Reading an antibody interface with a Streptomyces DUF4232 protein

The target, a DUF4232 domain-containing protein from Streptomyces: MNHLLLTVTNTGSKDCVLVDYPALRFGAAQSVPPAVEESKPQAVVTLAPGESGYASVLLFAADGSGFAGYTAKTLDVYFNVKSPSAARPSLPAKGVYVDSSISVSYWQSDMGDALAW

The starting binder, an antibody Fv: VH: DVQLQESGPSLVKPSQTLSLTCSVTGDSITNDKWSWIRKFPGNRLEYMGYVSYSGSAKYNPSLKSRISITRDTSKNQYYLDLNSVTTEDTATYYCANFLLDYWGQGTLVTVSA VL: DIVLTQSPATLSVTPGNSVSLSCRASQSVSLAFHWYQQKSHESPRLLIKYISTLVSGIPSRFSGSGSGTDFTLSINSVETEDFGMYFCQQFSRGLATFGGGTKLEIK

Predicted structure:
């Protein structure tokens, strides 16, 4: 498993805006994964109540180009680098392996657009 | 709803540039990213690349030195140019949107002396 | 780049029987894995999206399964209109790749 899909749903009563890309912390990581700049959407994603936004994560490149890999059992998801707090989605009990080749897409309004990266 | 139509020559000589147009109706070309795909004799499909919202493009590495995908938003069209063709470029060429859920009908291009 | 290898290249079947078509990826792929049908003189038609989600209007005798590198398209009780080419497809880093195809033909 080297791919994750992050889904966020606006459960509130007002529109919300997903700026840029999520800032992710796998375990005790001290730096955030870089974005795939080609995935930047045409317009900033706005979610009406009940709508969802998506971002894909490549945990490691399967070609072996990454280094410093480890297994993380926790993931903190910030909406972007400026967000004051994080959500903690569930991970598999065995955790997920990540390495230096990790990357994340920009937030997308459509799941297919996120999964293309 | 959205419709795509390929147009261009059906016969191209070796070493020339293959140039195709995709005309898009039912939506503005600025609202999606747009792809070219080809199908060789023998039924093999090859994804060629796409043009993005900004007008920049990304290509299949196997074609990178020979391919150009561009667009003209005023005509609601996008284009394929494939340079220095050989008989091995004989294929049916399809235009499609980025996620490949809307396809043109395809146009056969034969490369022959 | 990710290579998708489909097997068998040709599959002969008597209508009414069930078949499975295989697609193997050279690397683990995401949920952006899809199956297409293409009949003669037609454009490819999306059958199954995201590994196992049946596209609206596609008969329920089609199903998809798999994960990681191994994927299967199943057709329960093949009908005569099912004969043609079947392709798997995935997205990675903004580009698509296709499998080599399986030809489904009448036995």
């Amino acid at each position: 498993m080297n791919h994750l899909l992050l889904t966020v749903t606006n459960t509130g009563s007002k529109d919300c805006v997903l700026v840029d890309y999520p800032a992710l912390r796998f375990g005790a990581a001290q730096s955030v994964p870089p974005a795939v700049e080609e995935s930047k959407p045409q317009a900033v994603v706005t979610l009406a109540p009940g709508e969802s936004g998506y971002a894909s994560v490549l945990l490691f490149a399967a070609d072996g180009s990454g280094f410093a890999g480890y297994t993380a059992k926790t993931l903190d998801v910030y909406f972007n680098v400026k967000s004051p707090s994080a959500a903690r989605p569930s991970l598999p009990a065995k955790g997920v392996y990540v390495d230096s080749s990790i990357s994340v897409s920009y937030w997308q309004s459509d799941m297919g657009d996120a999964l293309a990266w | 709803d959205v419709q795509l139509q390929e147009s261009g020559p059906s016969l191209v000589k070796p070493s020339q540039t293959l140039s195709l147009t995709c005309s898009v109706t039912g939506d503005s070309i600025t609202n999606d990213k747009w792809s070219w795909i080809r199908k060789f004799p023998g039924n093999r499909l090859e994804y060629m690349g796409y043009v993005s919202y900004s007008g920049s493009a990304k290509y299949n590495p196997s074609l990178k030195s020979r391919i150009s995908i561009t667009r003209d938003t005023s005509k609601n069209q996008y284009y394929l140019d494939l340079n220095s063709v050989t008989t091995e470029d004989t294929a049916t060429y399809y235009c499609a949107n980025f996620l490949l859920d809307y396809w043109g009908q395809g146009t056969l291009v034969t490369v022959s002396a | 780049d990710i290579v998708l290898t489909q097997s068998p290249a040709t599959l002969s079947v008597t209508p009414g029987n069930s078949v499975s078509l295989s697609c193997r990826a050279s690397q683990s792929v995401s949920l952006a894995f899809h199956w297409y049908q293409q009949k003669s003189h037609e454009s490819p038609r999306l059958l199954i999206k995201y590994i196992s989600t049946l596209v609206s209007g596609i008969p329920s005798r089609f199903s998809g399964s798999g994960s990681g590198t191994d994927f299967t398209l199943s057709i329960n009780s093949v009908e005569t209109e099912d004969f043609g080419m079947y392709f798997c497809q995935q997205f990675s880093r903004g580009l698509a790749t296709f499998g080599g195809g399986t030809k489904l033909e009448i036995k």

Numbering runs sequentially along each chain and follows no antibody scheme. Every structure and every change in binding here comes from computation, not experiment.

The site centers on the target's last residues, G112 to W117, which are mostly helical. Light-chain L31, A32 and Y50 gather around target L115, heavy-chain F98 lies against target A116 and W117, and light-chain R93 and G94 hydrogen-bond to target A116, backbone to backbone. Farther out, light-chain S30 meets target H3, heavy-chain Y53 meets target Q42, and heavy-chain K58 forms a salt bridge with target E38. Each variant is built on and compared with the incumbent, the best design so far.

1. What happens with heavy-chain F98Q + light-chain S28G? Prediction: a large loss, so the starting design stays. F98, in CDR-H3, covers target A116 and W117, whereas S28, in CDR-L1, only grazes target N2 and H3. The variant cannot be placed reliably on the target. Trading an aromatic ring for a polar amide at a nonpolar patch is a plausible cause, though the swaps are not tested apart.

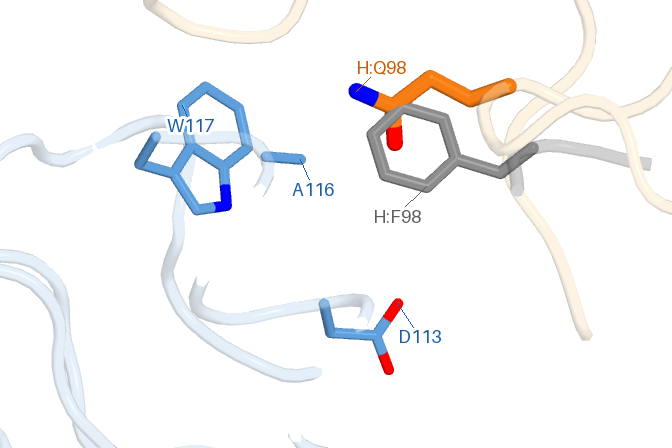
Heavy-chain F98Q, with the old side chain in gray, the new one in orange, and target D113, A116 and W117 in blue. The close-ups each come from a single predicted structure, whose polar contacts are dashed; the text follows the consensus of the predictions, so the two can differ.

2. How does heavy-chain K33G + light-chain R93F fare? Prediction: it scores far below the incumbent. K33, in CDR-H1, makes only faint contact with target D113, and R93, in CDR-L3, bonds through its backbone to target A116. Both swaps remove a positive charge, and glycine may loosen its loop, but there is no dependable model of the new complex to show what matters.

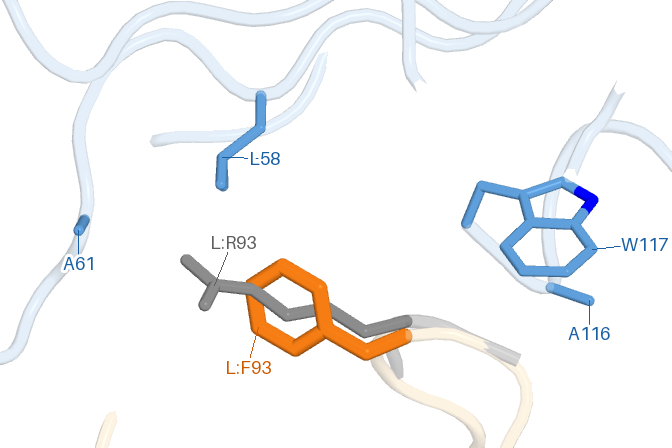
Light-chain R93F, laid onto the earlier design's pose, with target L58, A61, A116 and W117.

3. What about heavy-chain K33R + light-chain F91M? Prediction: the pair is expected to help, and it becomes the incumbent. Where lysine hardly reaches target D113, R33 hydrogen-bonds to the backbone of target E38 and K40 and rests against W117. Arginine's flat, donor-rich tip suits both backbone carbonyls and an aromatic neighbor. In CDR-L3, M91 keeps the contact with target A116, and light-chain R93 gains a backbone bond to target W117. The new arginine looks like the main contributor, but methionine may share the credit.

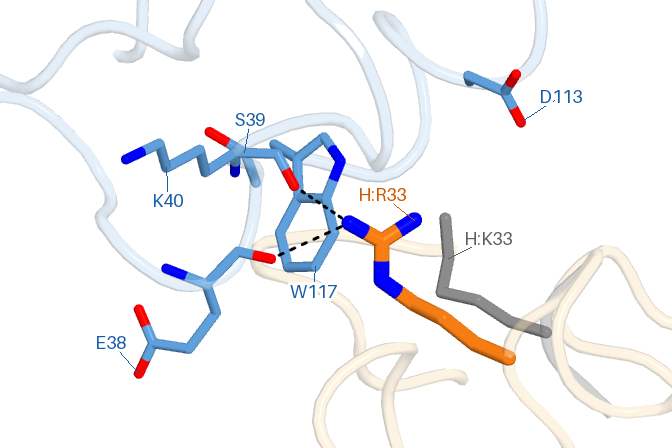
Heavy-chain K33R with target E38, K40, D113 and W117.

4. Where does heavy-chain K58L + D101T land? Prediction: it scores above the incumbent, and both swaps are kept. In CDR-H2, the salt bridge from K58 to target E38 gives way to a glancing leucine contact. Position 101, in CDR-H3, has no lasting contact before or after. Light-chain R93 picks up target V36, but the contacts do not really explain the gain.

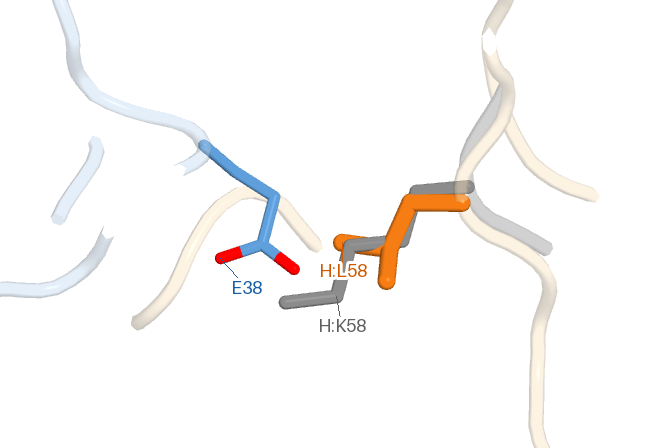
Heavy-chain K58L with target E38.

5. What follows from heavy-chain Y53H + light-chain M91T + S92F? Prediction: the set is computed to be strongly unfavorable. In the incumbent, Y53 of CDR-H2 leans on target Q42, M91 touches target A116, and S92 sits loosely by target H3, A116 and W117. The variant has no trustworthy bound structure. Smaller, more polar side chains at 53 and 91 may weaken packing, but no single swap can be blamed.

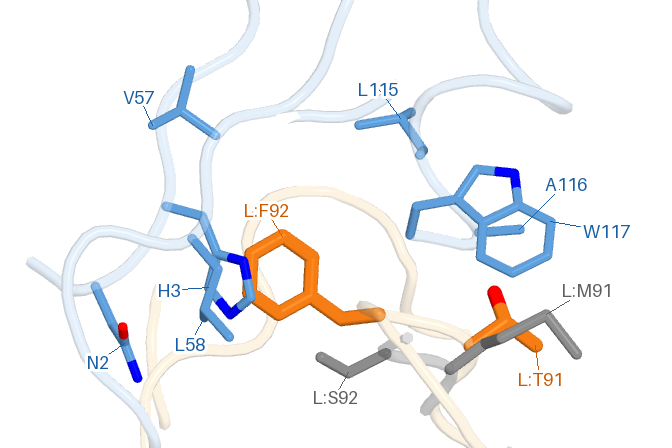
Light-chain S92F and M91T, laid onto the earlier design's pose, with target residues including H3, L58, A116 and W117.

6. How does heavy-chain L99I + light-chain S30N + R93K compare? Prediction: it is expected to bind worse. I99 settles closer to target G112, and N30 keeps target H3 while adding packing and a hydrogen bond at L115. However, K93 retains only the backbone bond to target A116, losing arginine's contacts with V36, L58 and W117 and its hydrogen bond to S103. This suggests that positive charge alone cannot replace arginine's reach and shape.

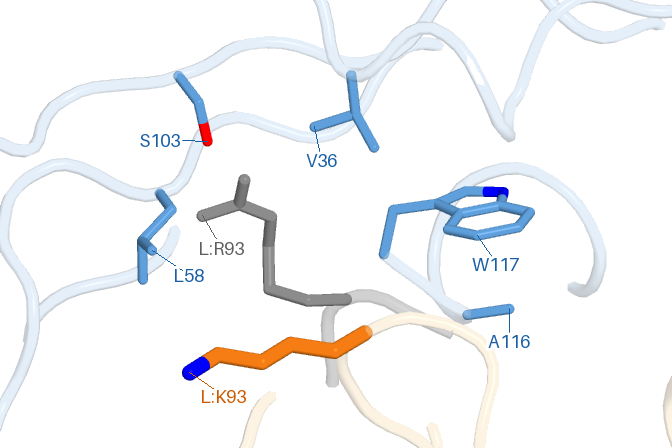
Light-chain R93K with target V36, L58, S103, A116 and W117.

7. What does heavy-chain Y53D + light-chain S30K + A32F do? Prediction: it is expected to hurt badly. The original residues touch target Q42, H3 and L115, respectively, and their replacements cannot be located with confidence. Aspartate removes a broad ring, while lysine and phenylalanine may crowd places where small CDR-L1 side chains already meet the target.

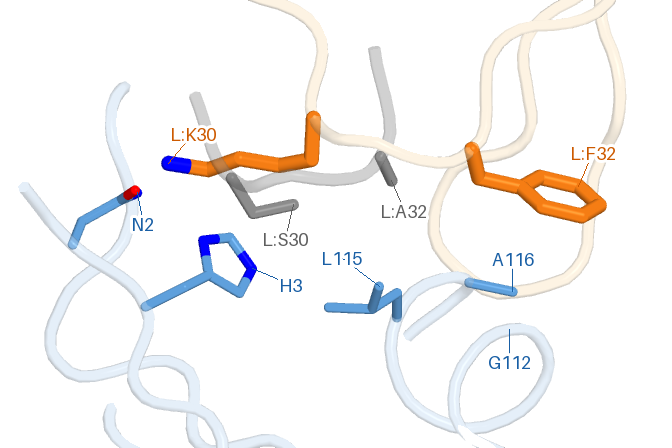
Light-chain S30K and A32F with target N2, H3, G112, L115 and A116.

8. Which way does light-chain S28A + G94A move the design? Prediction: it scores below the incumbent. Position 28 stays at the fringe, near target N2. A94 preserves the backbone bond to target A116 and adds contact with W117. Meanwhile, heavy-chain R33 loses target W117 and its bond to E38, gaining a salt bridge to D113. The added methyl at 94 may be displacing that arginine from a better arrangement.

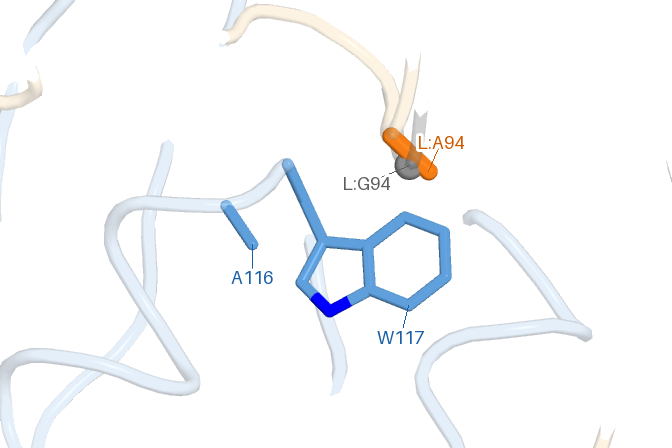
Light-chain G94A with target A116 and W117.

9. What comes of heavy-chain I29V + S54D + light-chain S92F? Prediction: a gain, and all three swaps pass into the incumbent. Neither heavy-chain position holds a steady contact before or after. F92 lies against target H3, L58 and W117, where serine only skims H3, A116 and W117, so the ring plausibly fills an underused, largely nonpolar space. Light-chain R93 gives up target L58, while heavy-chain Y53 and L99 gain target P41 and G112, respectively. The same S92F appears in variant 5, so its companions evidently matter.

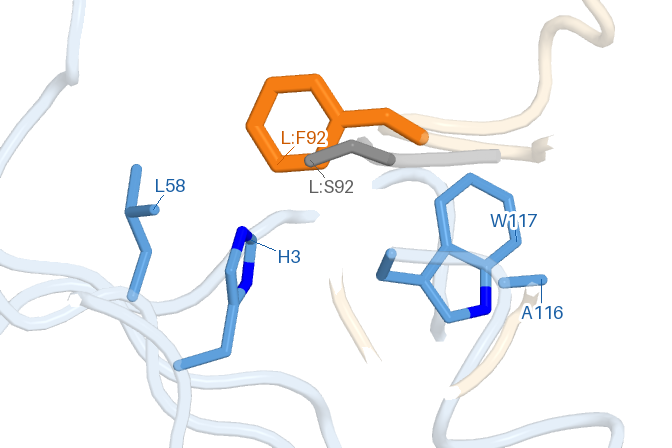
Light-chain S92F with target H3, L58, A116 and W117.

10. How does light-chain S28K + Y50H + F92Y turn out? Prediction: it is expected to bind much worse. K28 remains peripheral. In CDR-L2, H50 only brushes target G112 and L115, which tyrosine covers. Y92 keeps target H3 and L58 but loses W117, and light-chain R93 leaves target V36. Both a smaller ring at 50 and an extra hydroxyl at 92 could spoil close nonpolar packing.

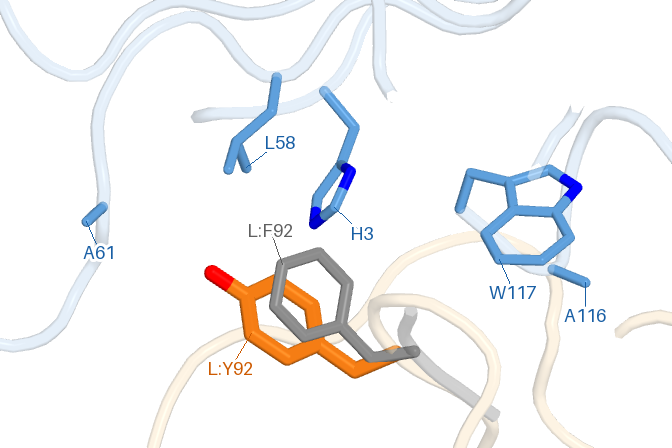
Light-chain F92Y with target H3, L58, A61, A116 and W117.

11. What is the effect of heavy-chain Y53A + light-chain F92S? Prediction: a large loss. A53 makes a backbone hydrogen bond to target Q42 but lacks tyrosine's packing against P41 and Q42. S92 gives up the ring's contacts with target H3, L58 and W117. Hydrogen bonds from heavy-chain T30 to target Q42 and from light-chain R93 to target S103 also vanish, hinting that the rings help position their neighbors.

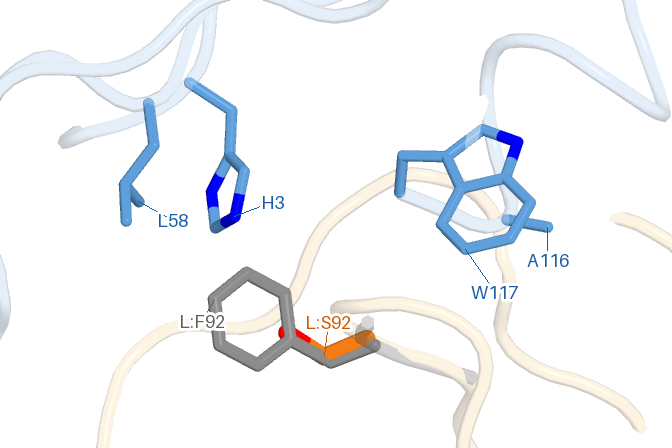
Light-chain F92S with target H3, L58, A116 and W117.

12. And light-chain S30Y + A32L + Y50K? Prediction: this variant scores far below the incumbent. Y30 extends from target H3 to L4, L5 and L115, and L32 reaches target A116 as well as L115. K50, though, loses tyrosine's snug fit against target G112 and L115. A charged group may suit that surface poorly, or the bulkier CDR-L1 may fit awkwardly. Added contacts need not mean better predicted binding.

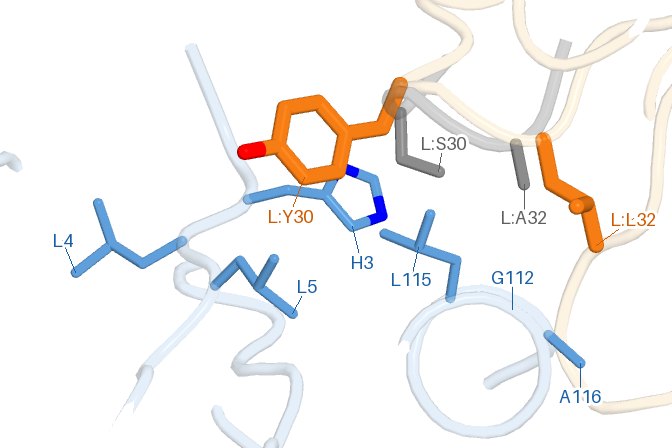
Light-chain S30Y and A32L with target H3, L4, L5, G112, L115 and A116.

13. Where does heavy-chain V29I + D32N + light-chain F92S stand? Prediction: it is computed to be unfavorable. The CDR-H1 positions have no persistent target contact in either form. S92 again abandons the packing against target H3, L58 and W117, but this time light-chain R93 moves onto L58 and W117. That compensation, along with the retained heavy-chain Y53, may explain why the loss is milder than in variant 11.

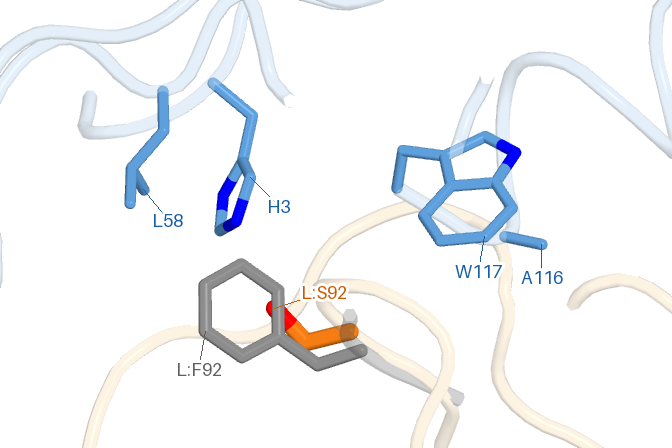
Light-chain F92S with target H3, L58, A116 and W117.

14. What happens with heavy-chain R33V + Y53L + L99G? Prediction: the trio is expected to hurt greatly. In the incumbent, R33 engages target E38, K40 and W117, Y53 covers target P41 and Q42, and L99 meets target G112. No convincing bound arrangement emerges for the variant. Valine cannot supply arginine's hydrogen bonds, leucine has no ring and glycine has no side chain, so any of them could contribute.

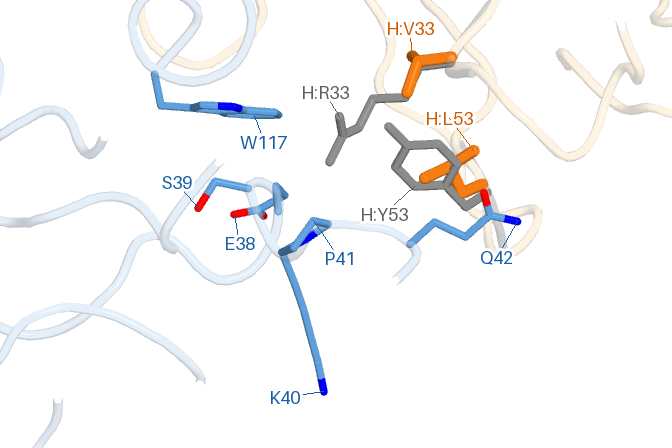
Heavy-chain Y53L and R33V, laid onto the earlier design's pose, with target E38 to Q42 and W117.

15. How does heavy-chain Y53H + light-chain S30Y fare? Prediction: much worse binding is expected. H53 holds target Q42 but loses P41, and Y30 leaves target H3 for M1, L5 and L115. Heavy-chain T30 loses its bond to target Q42, while heavy-chain R33 exchanges its bonds to target E38 and K40 for a salt bridge with D113. Despite gains elsewhere, the heavy chain's hold on this stretch appears to slip.

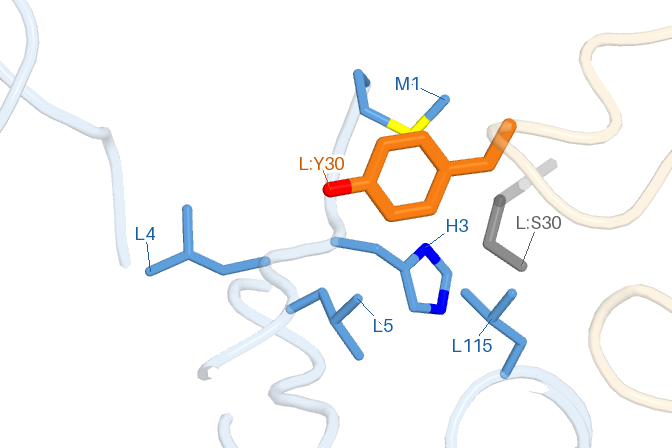
Light-chain S30Y with target M1, H3, L4, L5 and L115.

16. What does heavy-chain Y53R + light-chain R93Q bring? Prediction: a large loss. R53 still reaches target Q42 but not P41, and the bond from heavy-chain T30 to target Q42 disappears. Q93 keeps its backbone bond to target A116 while losing V36 and S103. Glutamine is probably too short for arginine's role, and a flexible side chain at 53 may be a poor substitute for a ring.

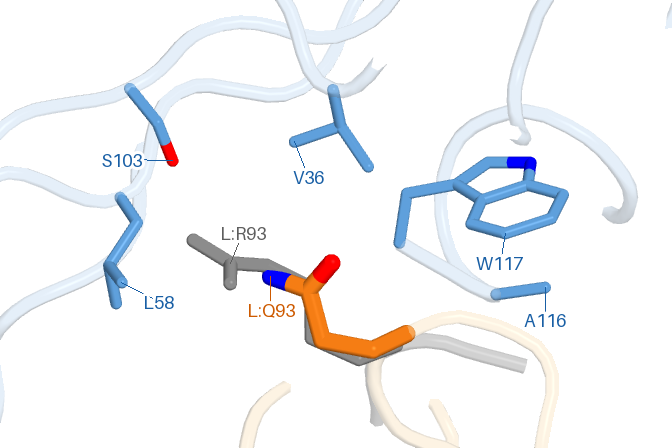
Light-chain R93Q with target V36, L58, S103, A116 and W117.

17. How does light-chain S30D + R93M compare? Prediction: it is computed to be highly unfavorable. S30 normally touches target H3, and the R93 side chain reaches target V36 and S103. The variant's placement is too uncertain to read new contacts from. Methionine cannot donate arginine's hydrogen bond, and aspartate may be costly to bury at position 30.

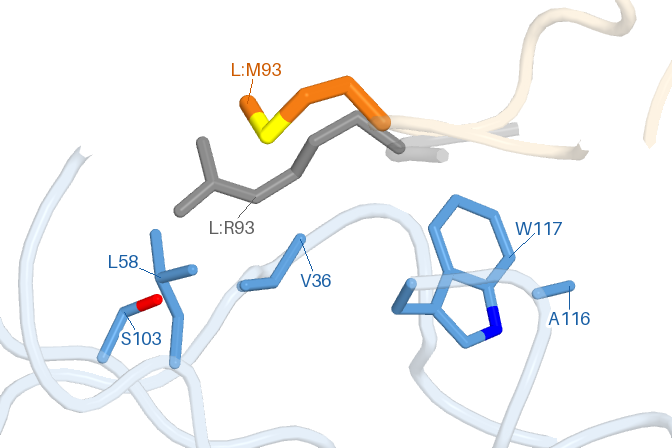
Light-chain R93M, laid onto the earlier design's pose, with target V36, L58, S103, A116 and W117.

18. What about heavy-chain N31L + Y53D + F98P? Prediction: it scores far below the incumbent. N31 is only marginally in touch with target Q42, but Y53 covers target P41 and Q42, and F98 covers target A116 and W117. No reliable complex is obtained. Removing both rings is a likely cause, and proline may also distort CDR-H3.

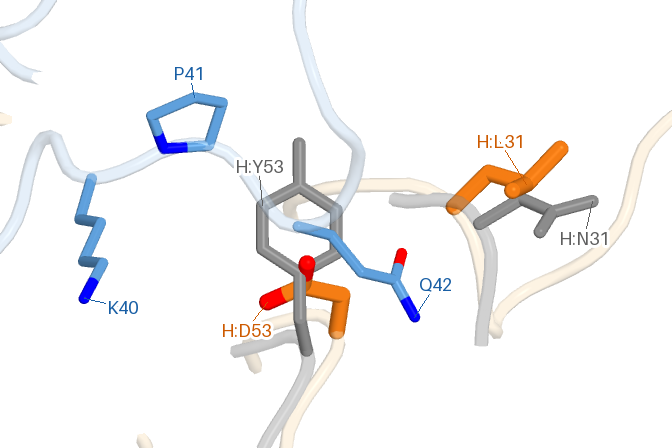
Heavy-chain Y53D and N31L with target K40, P41 and Q42.

The best design overall is variant 9, which carries heavy-chain I29V + K33R + S54D + K58L + D101T and light-chain F91M + S92F. It is predicted to bind far better than the start, and its interface is modelled with confidence.

Its sequence: VH: DVQLQESGPSLVKPSQTLSLTCSVTGDSVTNDRWSWIRKFPGNRLEYMGYVSYDGSALYNPSLKSRISITRDTSKNQYYLDLNSVTTEDTATYYCANFLLTYWGQGTLVTVSA VL: DIVLTQSPATLSVTPGNSVSLSCRASQSVSLAFHWYQQKSHESPRLLIKYISTLVSGIPSRFSGSGSGTDFTLSINSVETEDFGMYFCQQMFRGLATFGGGTKLEIK

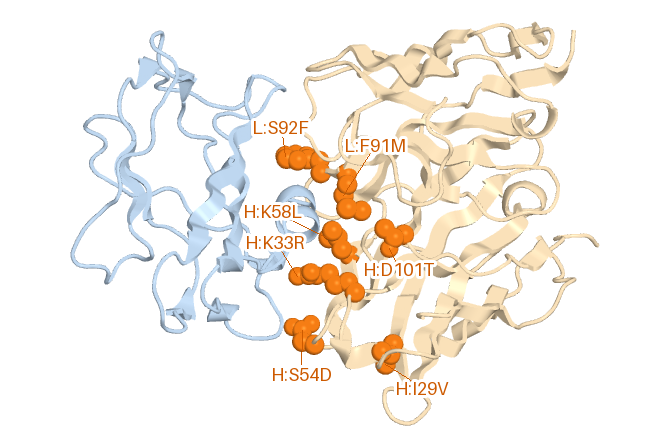
The whole final complex, with the target in pale blue, the binder in pale orange, and side chains that differ from the start as orange spheres.

The predictions favor a binder that wraps the end of the target in nonpolar side chains. Light-chain L31, A32 and Y50 surround target L115, heavy-chain L99 meets target G112, and heavy-chain F98 and light-chain M91 cover target A116. Phenylalanine at light-chain 92 spans target H3, L58 and W117, while tyrosine at heavy-chain 53 covers target P41 and Q42.

They also favor arginine at heavy-chain 33, to reach the backbone of target E38 and K40, and at light-chain 93, to reach target V36 and S103. Small residues appear to suit light-chain 30, 32 and 94, and the backbones of light-chain 93 and 94 hold target A116. The salt bridge from heavy-chain 58 seems dispensable.

The predictions argue against replacing those aromatic rings or arginines, even with close relatives where these are tried, and against adding bulk or charge at light-chain 30 or bulk at 32. Because every variant combines swaps, each of these single-position preferences remains an inference.